How does a protein grip a stretch of beta strand where greasy side chains sit among charged ones? On DotD from Paracidovorax wautersii, valine, isoleucine and proline offer hydrophobic surface, while aspartate, arginine and exposed backbone need polar partners. Our binder is a nanobody, and all the structures and outcomes here are computed predictions, not measurements.

The target reads: MSDEQAVPATARIDIDYVGPVENATRLLSRRLGWDFNVAGKKRSEVIVSLRHEQQDSVTILRDIGTQCGQRCDVHVEVVEGGKSSVALSYRD

We start from: EVQLVESGGGLVQAGGSLRLSCAASGSISSYKGMGWYRQAPGKQRVVVASISSSGNIYYSNSVKGRFTISRDNAKNTVYLQMNSLKPEDTAVYYCWLLTKSSSSYWGQGTQVTVSS

Folding the sequences together gives this model.
């Protein structure tokens, strides 16, 4: 597995993952070559289940945010020609 | 509706091995994944390993290469083979199951104590 080359946000990827939200979000950010930040106080592990075929990374990140519910938020900032980023923010 | 029963915990010297088992019973028509988390005294719970219903696996960095998760679909049982145990692995280990509707279940836990 090589992550030396970032993929564009519009690239379609396959993912099948059940596990911590932070790991999932970090892995996607790493594949995109985007900055990744975590904020807020984690109260407990948040488990997400991702099963996507030929799906763009931003849609997958939005799915993560939906699965967070009231426990966390995923904020995506796409900057064309600059450094895009993802922030995972725990609530409460 | 779903019950999870862990077994296999105990006291072991550093460098030793243990194998945890978790049998799931009840109304399990489908699920998204199963796994293990652990909690040491005074620390937050952390997921150590998980396996999706299609068999994809996650390990935390602290256990990768030392622990192996596996599943017996016929028995609705998940296992955690723990090799090269360190005192830092001392914790209560809990099995968990995530249903298709995103409901979480977990067992009562099994104590693992690794002595130096």

Numbering runs sequentially along each chain, without an antibody scheme. Initially, the binder's CDR2 lies along target residues D16 to P20, its CDR3 residue W96 rests on target V18 and I47, and its framework reaches target K42, P20, E45 and I47.

We begin with K to D at position 32, S to A at 52, S to W at 54 and L to W at 98, and the candidate ranks lower. It has no reliable pose. Both CDR2 serines had hydrogen bonded to target D16, so losing their hydroxyls may contribute.

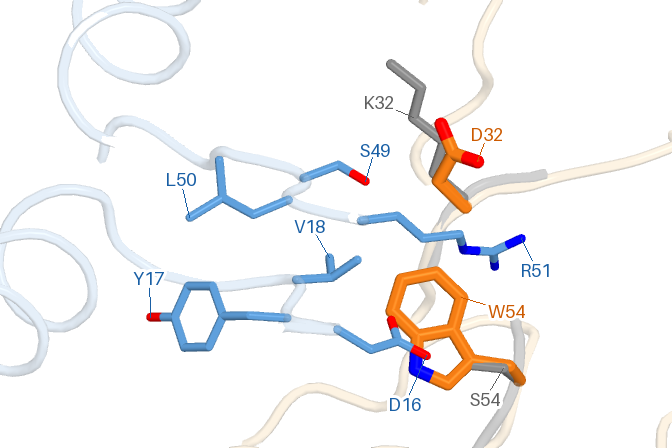
Binder S to W at 54 and K to D at 32, overlaid on the earlier pose near target D16 and S49, with old side chains gray, new ones orange and target residues blue. The close-ups each come from a single predicted structure, whose polar contacts are dashed; the text follows the consensus of the predictions, so the two can differ.

Next come S to G at position 50, S to A at 53, Y to E at 58 and W to D at 96, which score far below the starting design. The model cannot place this candidate confidently. Hydrogen bonding groups facing target V18's backbone and R51 disappear, and acids replace rings that covered target P20 and I47, probably a poor trade on nonpolar surface.

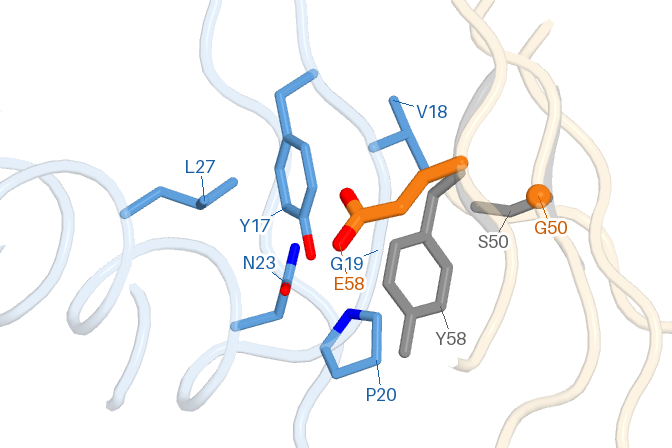
Binder Y to E at 58 and S to G at 50, overlaid near target V18 and P20.

Changing only N to Y at position 56 gives a poorer predicted binder. The asparagine hydrogen bonded to target D16 and lay against it. With tyrosine the pose becomes uncertain, suggesting that a large ring fits badly here.

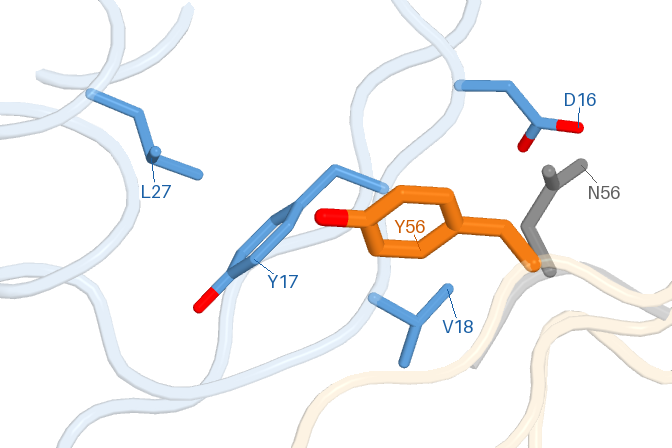
Binder N to Y at 56, beside target D16.

With S to T at position 52, the candidate ranks higher and becomes the current lead. Threonine keeps the hydrogen bond to target D16 and extends the packing from V18 to D16 and Y17. Its extra methyl group apparently fills space without sacrificing the hydroxyl.

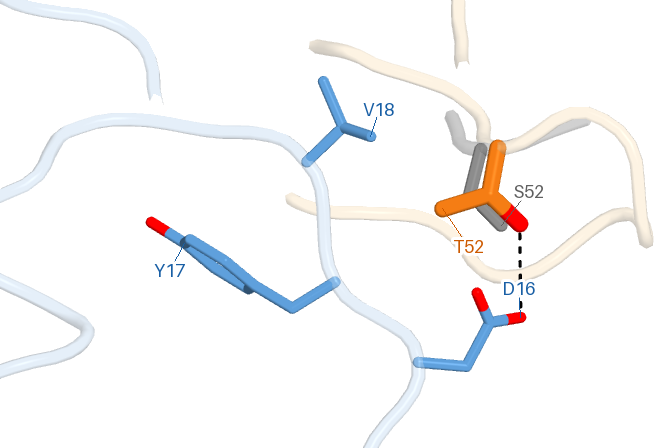
Binder S to T at 52, with target D16, Y17 and V18.

Now take S to W at position 50, T to K at 52, S to R at 54 and Y to N at 58: the candidate ranks far lower. No dependable pose emerges. Positive charges might seem to suit target D16, but long side chains may crowd a strand that small hydroxyls approached closely.

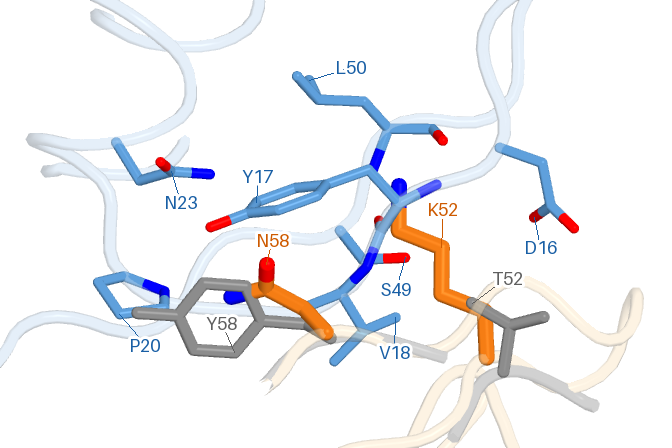
Binder Y to N at 58 and T to K at 52, overlaid near target D16 and P20.

Pairing S to E at position 53 with Y to L at 58 is predicted to weaken binding sharply. Glutamate could in principle pair with target R51, the serine's partner, but no trustworthy pose supports that. Leucine also lacks the flat face that tyrosine offered target Y17, P20 and N23.

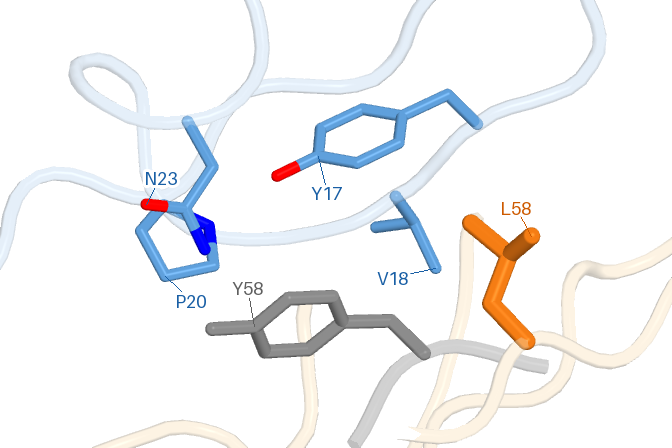
Binder Y to L at 58, near target Y17, P20 and N23.

On its own, Y to W at position 58 scores below the current lead. Tryptophan covers the same target residues, but binder Q44 loses its hydrogen bond to target K42's backbone, and binder V46 leaves target E45. Perhaps the larger ring shifts the framework.

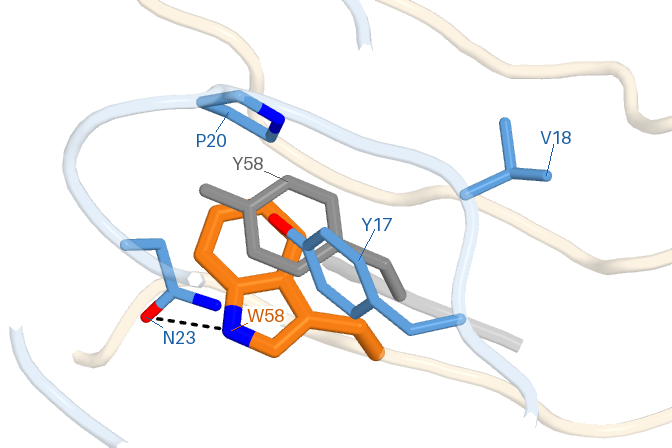
Binder Y to W at 58, with target Y17, P20 and N23.

A candidate with K to S at position 32, T to E at 52, S to G at 53 and Y to I at 58 ranks much lower. Its placement is unresolved. Among several suspects, glutamate brings negative charge toward target D16, where threonine supplied a hydrogen bond.

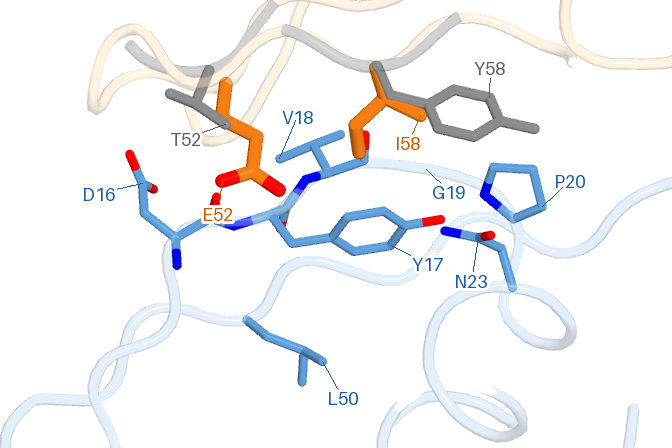
Binder T to E at 52 and Y to I at 58, overlaid near target D16 and P20.

Combining S to V at position 50 with Y to I at 58 makes a far poorer predicted binder. Without a credible pose we can only infer why: valine's side chain cannot hydrogen bond to target V18's backbone, and isoleucine may cover target P20 less well than a ring.

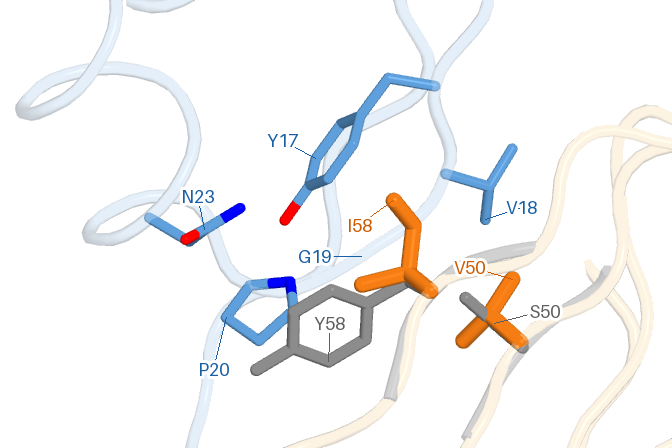
Binder Y to I at 58 and S to V at 50, overlaid near target V18 and P20.

Over in CDR3, S to R at position 102 leaves the ranking essentially unchanged. The serine had no lasting contact, whereas arginine hydrogen bonds to target Q67 and leans on it. That brings no clear benefit, and the current lead stays.

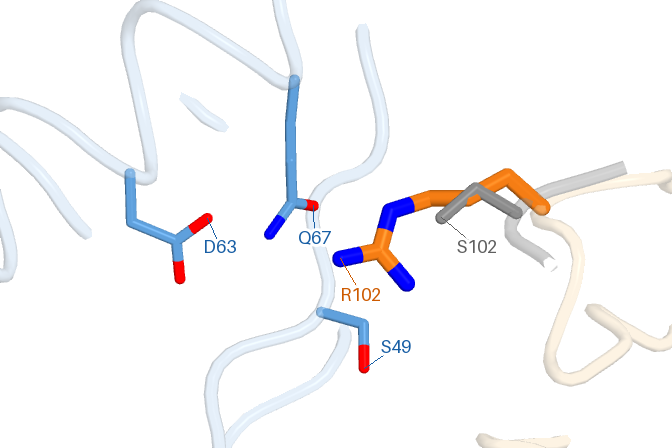
Binder S to R at 102, with target S49, D63 and Q67.

Putting Y to W at position 58 together with S to L at 104 is predicted to strengthen binding, and both carry forward. Tryptophan keeps tyrosine's partners, and binder V46 again leaves target E45. Leucine, however, reaches target I47, where serine made no regular contact. Since tryptophan alone ranked lower, this hydrophobic pairing probably supplies the gain.

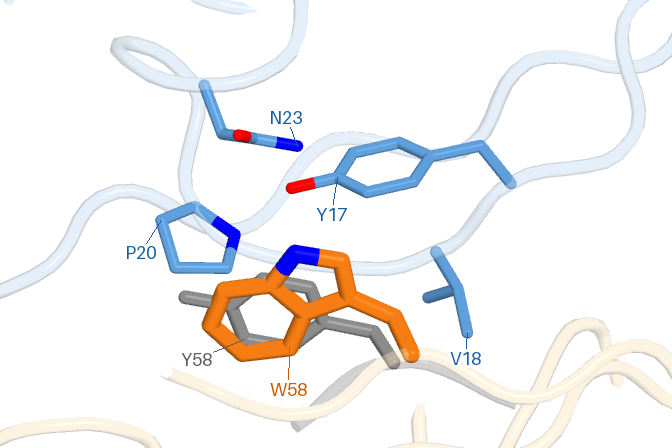
Binder Y to W at 58, against target Y17, P20 and N23.

Adding I to T at position 57 and S to R at 102 scores above the current lead and replaces it. Neither CDR2 residue at 57 touches the target consistently, while arginine now hydrogen bonds to target S49 as well as Q67. That bridge may help, but arginine was neutral earlier, so we cannot divide the credit.

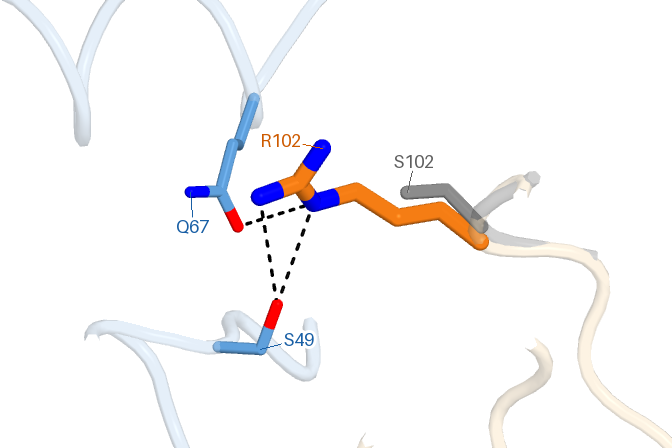
Binder S to R at 102, with target S49 and Q67.

Then we have T to L at position 52, S to L at 54, W to R at 58 and L to W at 104, ranking far lower. The model finds no convincing arrangement. Hydroxyls serving target D16 vanish, a charge replaces the ring on target P20, and tryptophan may be too bulky beside target I47.

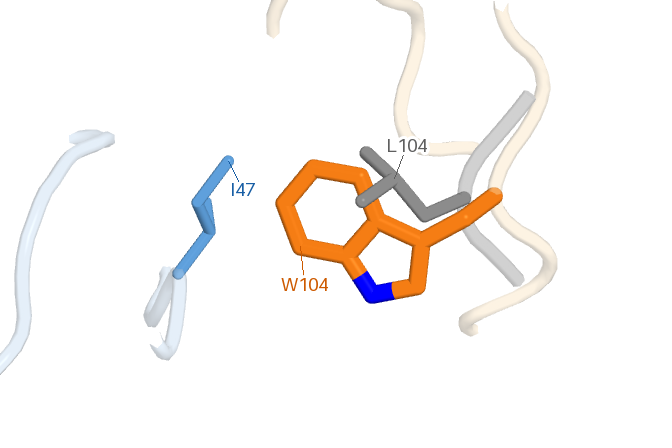
Binder L to W at 104, overlaid near target I47.

With S to I at position 54, N to S at 56, T to D at 99 and S to N at 103, we get a better predicted binder, our new current lead. Isoleucine trades a hydrogen bond to target D16 for packing against D16 and R51. Serine 56 hydrogen bonds to D16, where asparagine had been engaging its backbone, and binder S53 regains its bond to R51. Positions 99 and 103 remain without stable contacts. The CDR2 rearrangement plausibly explains the gain, though no mutation is isolated.

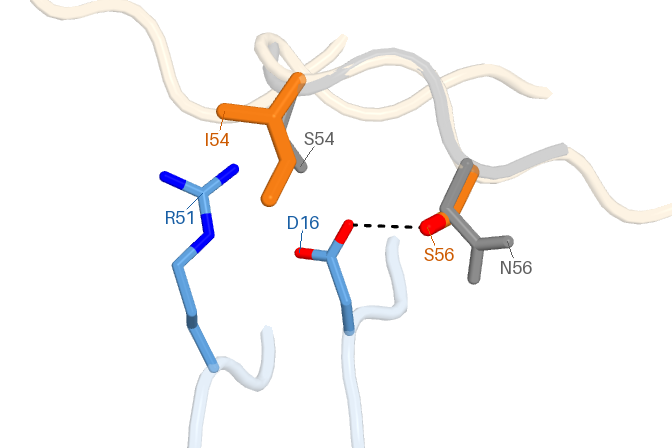
Binder S to I at 54 and N to S at 56, with target D16 and R51.

The pair G to N at position 33 and I to D at 54 scores well below the current lead, by a wide margin. No pose is secure. Aspartate could be repelled by target D16, and asparagine adds bulk in CDR1 where glycine just grazed target V18.

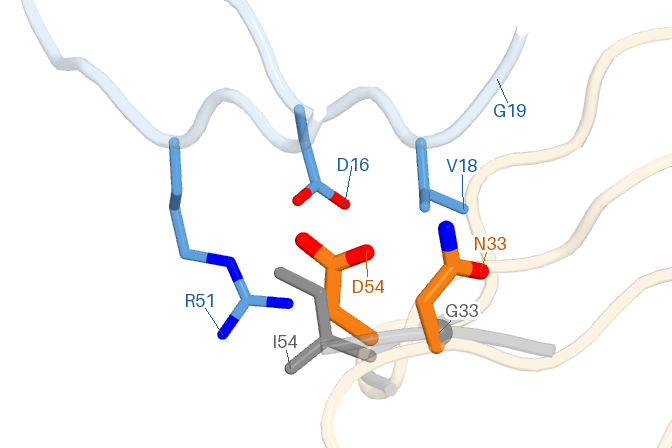
Binder G to N at 33 and I to D at 54, overlaid near target D16, V18 and R51.

Making K to Q at position 32, I to F at 51, T to R at 52 and R to V at 102 is predicted to weaken binding greatly. The docking is uncertain. Arginine may overfill threonine's niche on the target strand, and valine cannot bridge target S49 and Q67.

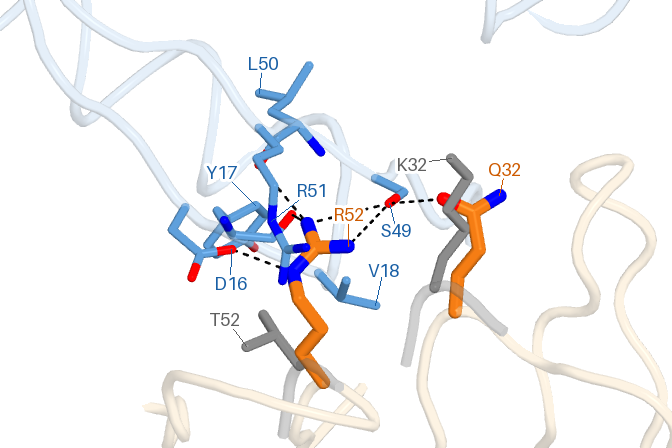
Binder T to R at 52 and K to Q at 32, near target D16, V18 and S49.

For G to Y at position 33, I to L at 51, S to V at 56 and R to E at 102, the ranking is far lower. Again the pose is unreliable. Tyrosine may crowd target V18, valine removes a hydroxyl serving target D16, and glutamate reverses the charge facing target S49 and Q67.

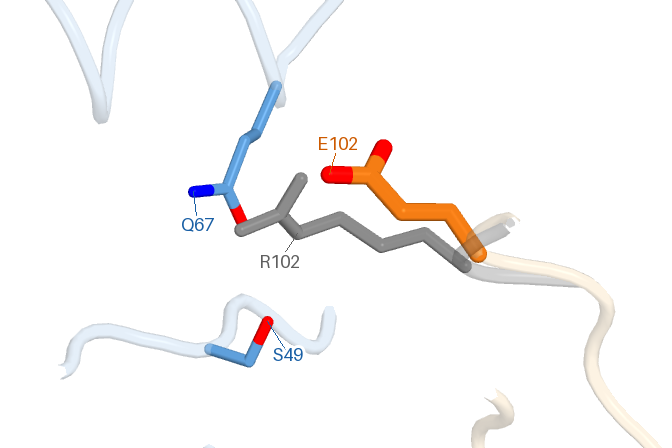
Binder R to E at 102, overlaid near target S49 and Q67.

A candidate carrying K to R at position 32, M to D at 34, I to M at 54 and L to V at 98 ranks far lower. Yet arginine 32, where lysine merely rested on target S49, gains a salt bridge to D16 and hydrogen bonds to S49 and L50's backbone. Methionine keeps isoleucine's partners, and valine packs on target V18. Binder R102 swaps its bonds to target S49 for a salt bridge with D63, while binder S50 stops packing on V18. These contacts hardly explain so large a drop; aspartate at the normally buried position 34 may destabilize the nanobody.

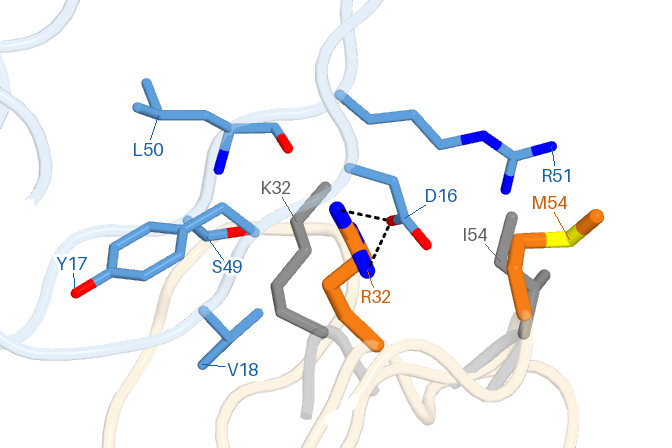
Binder K to R at 32 and I to M at 54, near target D16, S49 and R51.

The best design is therefore the lead that acquired isoleucine 54 and serine 56. It ranks far above the start, with a confidently predicted interface, and carries the new residues T52, I54, S56, T57, W58, D99, R102, N103 and L104.

Its sequence is: EVQLVESGGGLVQAGGSLRLSCAASGSISSYKGMGWYRQAPGKQRVVVASITSIGSTWYSNSVKGRFTISRDNAKNTVYLQMNSLKPEDTAVYYCWLLDKSRNLYWGQGTQVTVSS

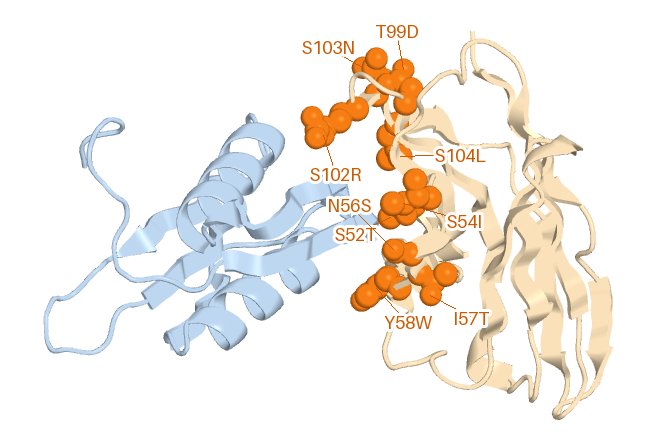
The final complex, with the target pale blue, the binder pale orange and side chains changed from the start as orange spheres.

So what does this target want? The predictions favor small hydroxyl residues in CDR2: binder S50 for target V18's backbone, T52 and S56 for D16, and S53 for R51. They favor hydrophobic cover around these, with binder I54 against target D16 and R51, an aromatic at 58 over P20, W96 on V18 and I47, and V47 and L104 on I47. At the edges, the favored design has binder R102 spanning target S49 and Q67, K32 on S49, and Q44 bonded to K42's backbone.

The predictions disfavor a bulky ring at 56 and, less certainly because those mutations came in groups, long side chains at 52, acids facing target D16, nonaromatic residues at 58, bulk at 33 and charge in the nanobody's core.